The target is the flavin reductase like domain-containing protein from Negativicoccus succinicivorans.

Target sequence: MATEWNTLTPAEAAAKFIGAVRGGVFLTTGTLTEANSMYLNWGSIGYRWRRYVVTICVKPSRYTHELLEKRNEFTISVPLRDDYRSMLQYCGTHSGRDEDKITAAGLTLCAPKQGSTPVLGGTGWMHLECRTLQSLAFPKESLDPEIFSFFYDRDPDDVHTFYVAEIMSAYEV

Starting minibinder sequence: MIKITEKEFKNPTRIDVEINGKIFTAVPANDDSESLDLPGGKYAYMNEDGNLVAYFDTFEEFLEFAKELAK

In silico complex, binder last:
Amino acid sequence: MATEWNTLTPAEAAAKFIGAVRGGVFLTTGTLTEANSMYLNWGSIGYRWRRYVVTICVKPSRYTHELLEKRNEFTISVPLRDDYRSMLQYCGTHSGRDEDKITAAGLTLCAPKQGSTPVLGGTGWMHLECRTLQSLAFPKESLDPEIFSFFYDRDPDDVHTFYVAEIMSAYEV
Amino acid sequence: MIKITEKEFKNPTRIDVEINGKIFTAVPANDDSESLDLPGGKYAYMNEDGNLVAYFDTFEEFLEFAKELAK
Repeated sequence: MATEWNTLTPAEAAAKFIGAVRGGVFLTTGTLTEANSMYLNWGSIGYRWRRYVVTICVKPSRYTHELLEKRNEFTISVPLRDDYRSMLQYCGTHSGRDEDKITAAGLTLCAPKQGSTPVLGGTGWMHLECRTLQSLAFPKESLDPEIFSFFYDRDPDDVHTFYVAEIMSAYEV
Repeated sequence: MIKITEKEFKNPTRIDVEINGKIFTAVPANDDSESLDLPGGKYAYMNEDGNLVAYFDTFEEFLEFAKELAK
């Protein structure tokens, strides 16, 4: 079975991630038989602990948060084709707690290249296989008051948990 | 029942619409048109995570989107 891959260095992948994240990406956690994918359009990149890292954030109330707290891995799939947009929208408006969201969105799963967390199947992706190095929930008092009011005024105890993760493998397919 | 609450933050503006007890938030779709092949528009639906999920040219289009989600 031939799959065309374009392997990226962690530095190249981090740069492409930050350029793409505002358009929406998929965060996947779990296993091939029990996975969940979530829409994200927030993120950051860094160089810490002599590693290129990405940071994603998830609210404690989300199903994905429960899964991330149980595992030290996740994958990010960046769509490189426009026809994934409706699937992004589906994942951004539905909860995997209530349904098999991956199947309902019309997505499939594929085995990862290095880790144990699946990536999304098919072509037209940049995949990042990530290992969580740090999870961090900030005290709500540490947030700028305008930021806190804008994003959290209705659920002030549901401030995002930030997951800082090493990019273990990155490739386009 | 539909309730519309507009909050004026320093920047950006946030509009909350309550439909059938559920809250749907629209924000300005500032600056997204240049970074990806996204639809142009004046409004974006911001989901509960703060992510911008869908884009609309008019508030009426956003409202129809929110009504469908509220079903």

All structures and outcomes here are computed by a predictive model, and real binding may differ.

What happens when the binder's Asp16 goes to Glu and Asn51 to Ala? The step is predicted to be neutral. On the second strand, Glu16 preserves the salt bridge to target Arg154. In a loop, Ala51 still touches target Tyr39 but loses the hydrogen bond to the target's Asn41 backbone, which therefore seems dispensable. The starting design remains the template, the best so far, on which each step builds.

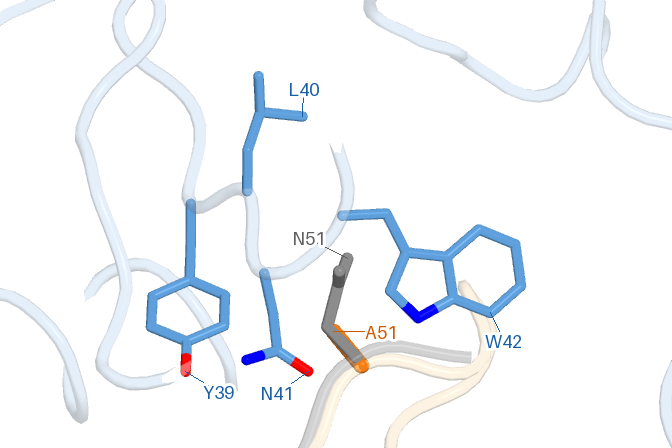
Asn51 to Ala beside target Tyr39, Leu40, Asn41 and Trp42, with the old side chain gray, the new orange and target residues blue. Throughout, dashed lines are the polar contacts of just the one model drawn; only those that persist from model to model count as bonds in the text.

What about Lys7 to Glu, Pro12 to Phe, Leu38 to Ala and Glu48 to Lys? Predicted affinity is about unchanged. Strand residue 7 and loop residue 48 trade salt bridges for like charges near target Asp153 and Arg62, respectively. Position 48 still bonds through its backbone to target Lys59, Phe12 keeps contact with target Phe150, and Ala38 meets target Arg22. Either those bridges matter little or the other substitutions compensate.

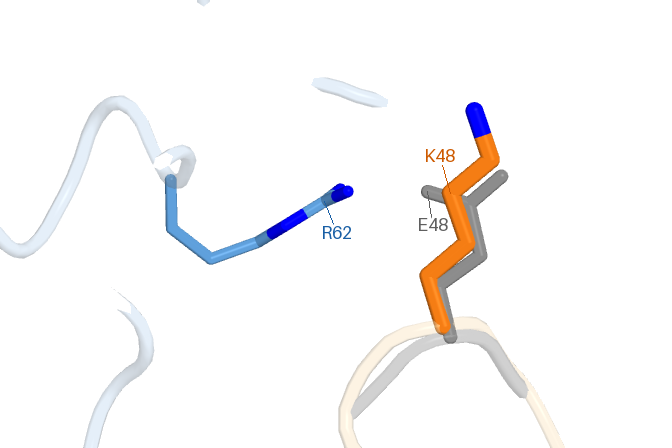
Glu48 to Lys near target Arg62.

How does the binder fare with Lys10 to Arg and Phe65 to Ile? It underperforms in silico. Loop residue Lys10 originally lies against target Glu146, and helix residue Phe65 against target Gln89 and Thr93. The model cannot place the variant reliably, so its contacts offer no explanation.

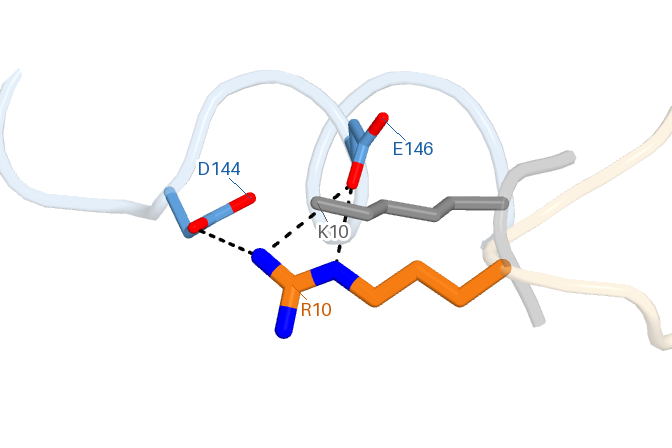
Lys10 to Arg near target Asp144 and Glu146.

What follows from Asn47 to Leu, Asp49 to Gly, Asn51 to Val and Leu52 to Asn, all in one loop? Predicted affinity falls sharply. In the template, these residues hydrogen-bond to target Gly92, His160, Tyr39 and Asn41, and Asp49 pairs with target Arg62. No dependable binding arrangement emerges, perhaps because many of those bonds involve backbone atoms and need a precise loop shape.

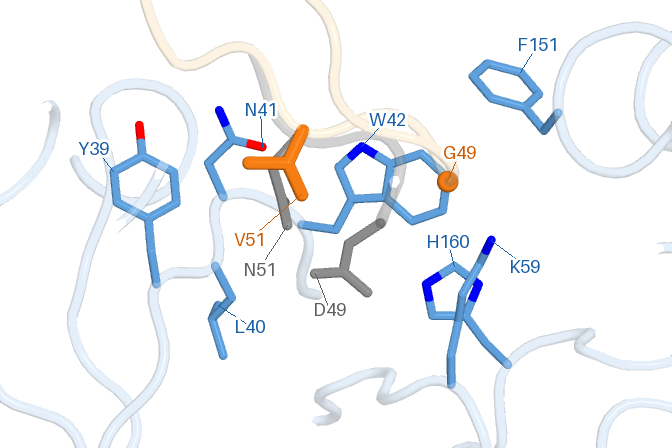
Asp49 to Gly and Asn51 to Val among target Tyr39 to Trp42, Lys59, Phe151 and His160.

What do Arg14 to Asn and Leu52 to Asn do? The pair is predicted to be deleterious, and the binder's placement becomes uncertain. From the second strand, Arg14 lies on target Phe150, bonds to its backbone and pairs with target Asp153. Short, uncharged Asn probably cannot do all that, though the loss of Leu52's hydrophobic side chain may also count.

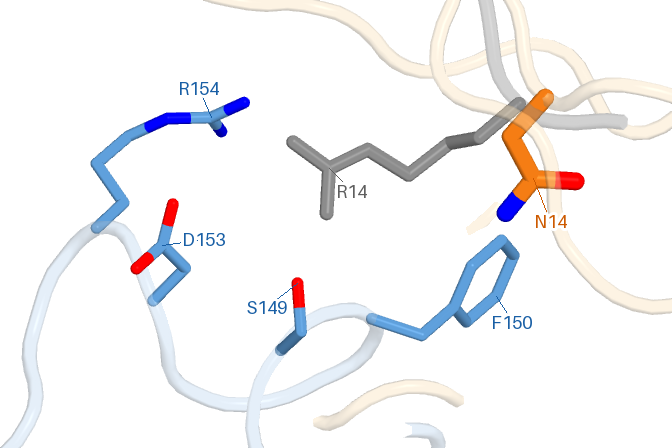
Arg14 to Asn near target Ser149, Phe150, Asp153 and Arg154.

And Lys10 to Tyr with Asp49 to Ile? Predicted affinity falls, with no trustworthy model of the complex. Both substitutions remove a loop charge that complements the target, at Glu146 and Arg62 respectively. Ile cannot form Asp49's salt bridge, a plausible but unproven cause.

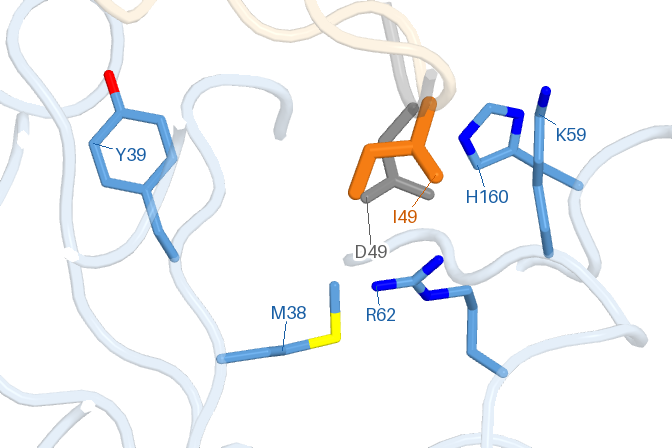
Asp49 to Ile near target Met38, Tyr39, Lys59, Arg62 and His160.

Where do Leu36 to Glu, Asn47 to His, Glu48 to Lys and Leu69 to Tyr lead? This variant underperforms in silico, and its new contacts cannot be read. Lys48 was tolerated earlier, so suspicion leans toward the others: Asn47 bonds to the target's Gly92 backbone, helix residue Leu69 rests on target Thr93, and loop residue Leu36 only grazes target Arg22.

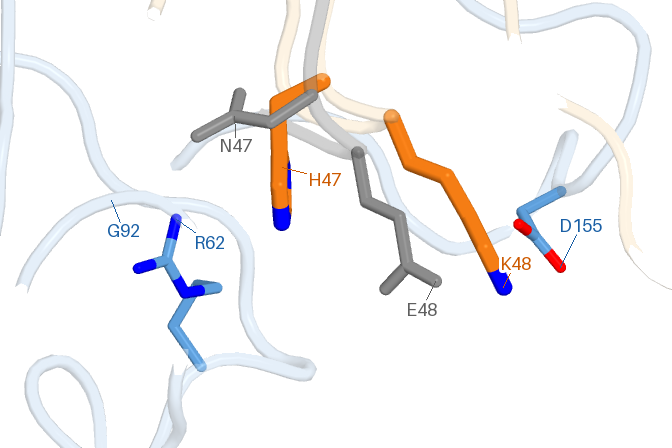
Glu48 to Lys and Asn47 to His near target Arg62, Gly92 and Asp155.

What is the effect of Asn11 to His, Arg14 to Tyr, Gly50 to Ile and Asn51 to Ile? It is predicted to be strongly deleterious, leaving the docking unresolved. In the template, the backbones of Asn11 and Gly50 bond to target Glu146 and Trp42, respectively. Branched Ile may distort a turn that glycine allows, and Tyr14 also gives up the charge facing target Asp153.

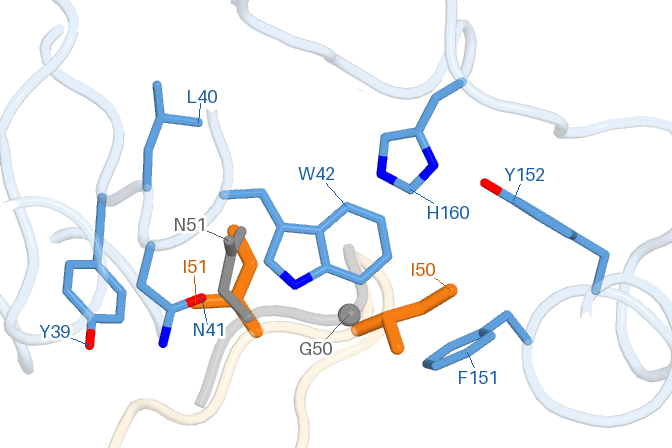
Asn51 to Ile and Gly50 to Ile among target Tyr39 to Trp42, Phe151, Tyr152 and His160.

How do Asp16 to Tyr and Leu38 to Asp compare? They come out level with the template in silico. Tyr16 exchanges the salt bridge to target Arg154 for packing against it and a hydrogen bond to target Asp153. Loop residue Asp38 gains a bridge to target Arg22, while Lys10 loses its backbone bond to target Glu146. Gains and losses may cancel.

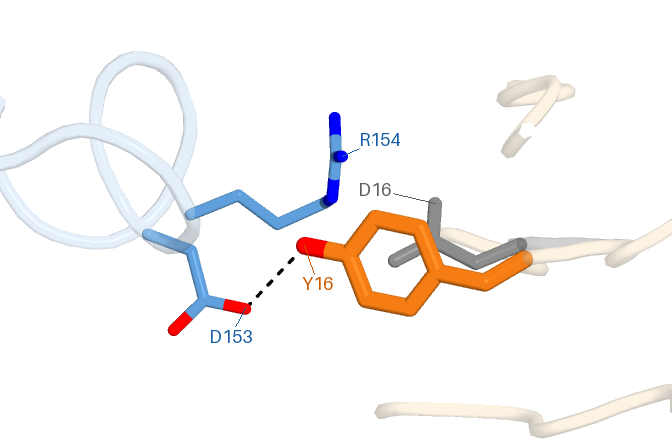
Asp16 to Tyr beside target Asp153 and Arg154.

What comes of Glu48 to Asp and Asn51 to Phe? Predicted affinity rises, and this becomes the template. Asp48 replaces the salt bridge to target Arg62 with a bond from its own backbone, keeping the one to target Lys59. Phe51 gives up the hydrogen bond to target Asn41 but extends its packing from target Tyr39 and Leu40 to Trp42. A nonpolar ring plausibly suits that hydrophobic patch, although neither substitution is tested alone.

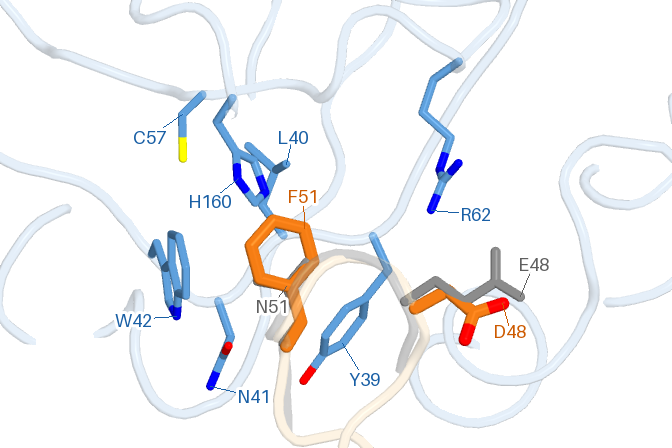
Asn51 to Phe and Glu48 to Asp among target Tyr39 to Trp42, Cys57, Arg62 and His160.

What about Phe9 to Tyr with Val53 to Ala? The predicted effect is neutral, so neither is kept. Loop residue Tyr9 still covers target Ser149 and Phe150, though no longer Glu146. On the fifth strand, Ala53 holds target Tyr39 and Gly92 but loses Gln89 and Thr93, suggesting that some of this packing is spare.

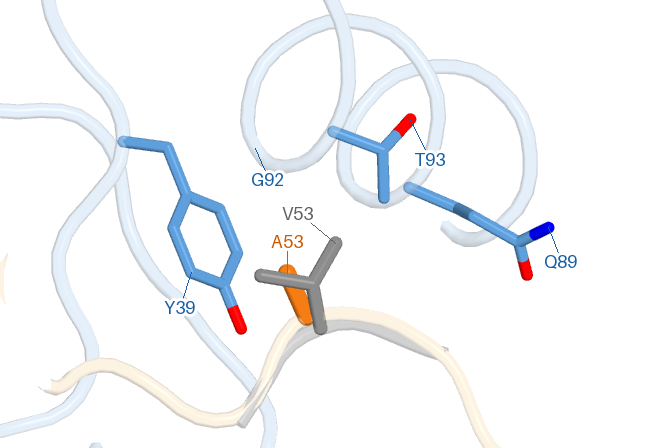
Val53 to Ala beside target Tyr39, Gln89, Gly92 and Thr93.

How does the design respond to Pro12 to Ala and Gly40 to Phe? It outperforms the template in silico, and both carry forward. Strand residue 12 touches target Phe150 before and after, and loop residue 40 has no lasting target contact either way. The contacts leave the gain unexplained.

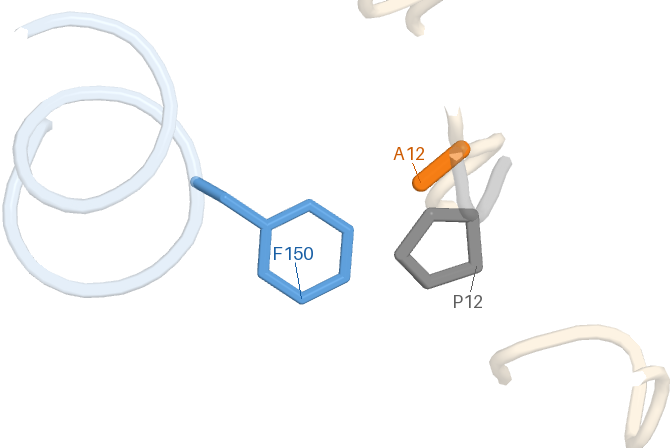
Pro12 to Ala beside target Phe150.

What do Lys10 to Ser, Pro28 to Ala, Leu36 to Tyr and Leu52 to Met bring? Together they are predicted to be beneficial, and all enter the template. Ser10 keeps the backbone bond to target Glu146 and adds a second hydrogen bond, as a small hydroxyl side chain can. Met52 preserves the backbone bonds to target Tyr39 and Asn41, Tyr36 only brushes target Arg22, and strand residue Ala28 makes no consistent contact. Binder Lys7 also gains a bond to target Ser149, and binder Asp37 settles against target Arg22. The credit cannot be divided.

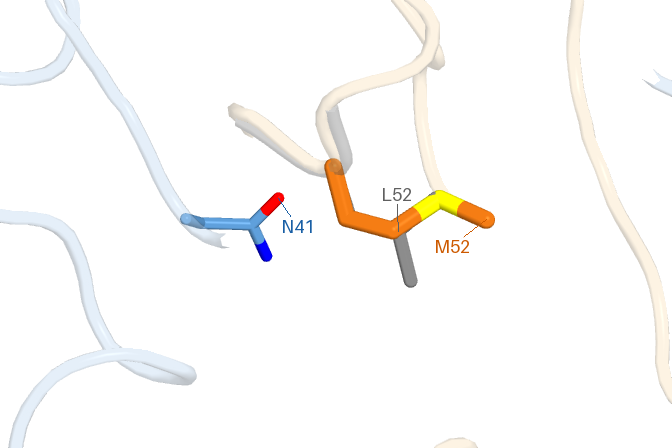
Leu52 to Met beside target Asn41.

What if Asp37 goes to Gly and Phe51 to Asp? Predicted affinity falls. Loop residue 37 loses its packing and salt bridge with target Arg22, leaving a backbone bond. Asp51 bonds to the target's Asn41 backbone but loses Trp42, and its charge may be costly beside hydrophobic residues.

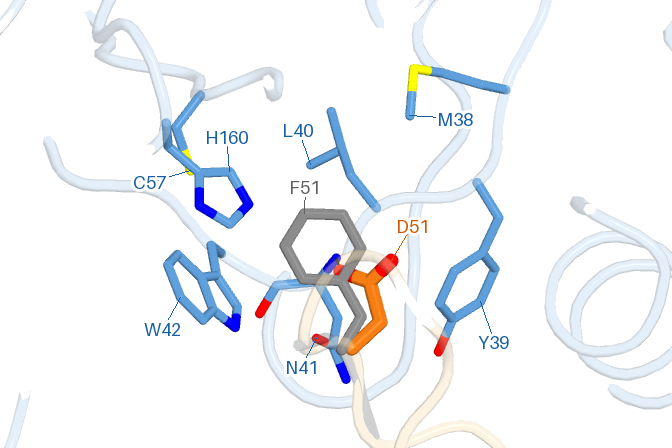
Phe51 to Asp among target Met38 to Trp42, Cys57 and His160.

How do Phe9 to His, Arg14 to Leu, Tyr45 to Leu and Phe51 to Tyr fare? They underperform in silico. Leu14 touches target Phe150 but forfeits the bridge to target Asp153 and the bonds to the target's Ser149 and Phe150 backbone, a likely cost. The others change less: His9 hydrogen-bonds to target Ser149, strand residue Leu45 still meets target Thr93, and Tyr51 retains Phe51's partners.

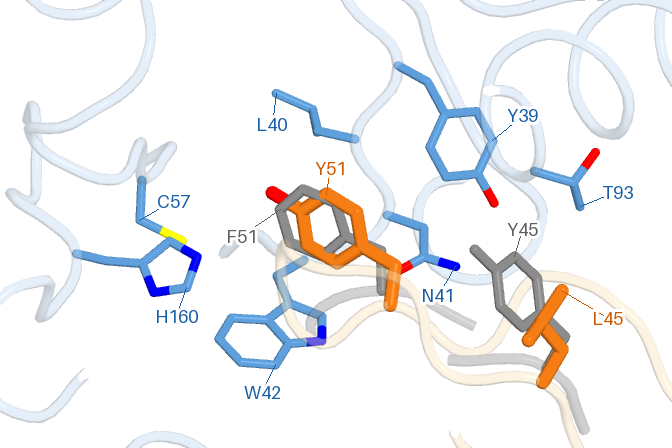
Phe51 to Tyr and Tyr45 to Leu near target Tyr39 to Trp42, Cys57, Thr93 and His160.

And Arg14 to Lys, Tyr45 to Thr, Phe51 to His and Leu69 to Phe? The combination is predicted to be deleterious. Lys14 keeps the bridge to target Asp153 but loses the bond to target Ser149, while binder Lys7 loses its own bridge to that aspartate. Short Thr45 no longer holds target Thr93. His51 adds hydrogen bonds to target Asn41 and Phe69 reaches target His94, but these apparently fail to compensate.

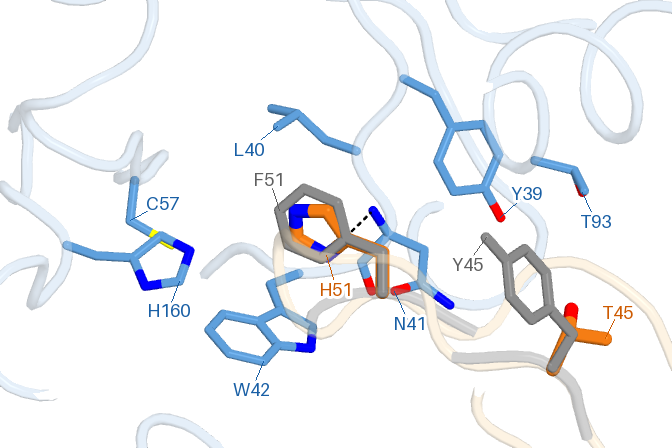
Phe51 to His and Tyr45 to Thr near target Tyr39 to Trp42, Cys57, Thr93 and His160.

The best design is thus the template holding Ser10, Ala12, Ala28, Tyr36, Phe40, Asp48, Phe51 and Met52. It far outperforms the start in silico, with a confidently modelled interface.

Final sequence: MIKITEKEFSNATRIDVEINGKIFTAVAANDDSESYDLPFGKYAYMNDDGFMVAYFDTFEEFLEFAKELAK

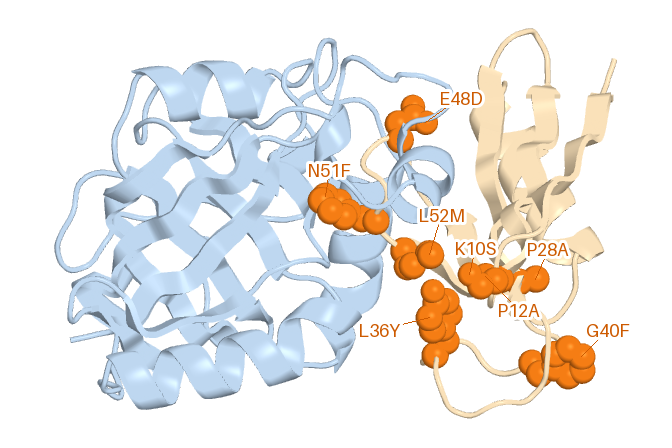
The final complex, with the target pale blue, the binder pale orange and side chains that differ from the start as orange spheres.

What, then, does this target want? The predictions favor a binder loop at 47 to 52 that preserves its hydrogen bonds to target Tyr39, Asn41, Lys59, Gly92 and His160. Within it they favor Asn47, Gly50, acidic Asp49 facing target Arg62, and nonpolar Phe51 on target Tyr39, Leu40 and Trp42.

Around target Phe150, they favor an aromatic at binder position 9, hydrophobic Val27 and Met46, and Arg14 reaching target Asp153. Small, polar Ser10 suits target Glu146, acidic Asp37 suits target Arg22, and bulky Tyr45, Phe65 and Leu69 cover target Thr93. Binder positions 7, 16, 38, 48 and 53 appear more forgiving.

Since substitutions always come in groups, the cautions are inferences. The predictions disfavor replacing Arg14 or Asp49, exchanging Phe51 for a more polar residue, putting Asn at 52, and crowding the loop with branched side chains.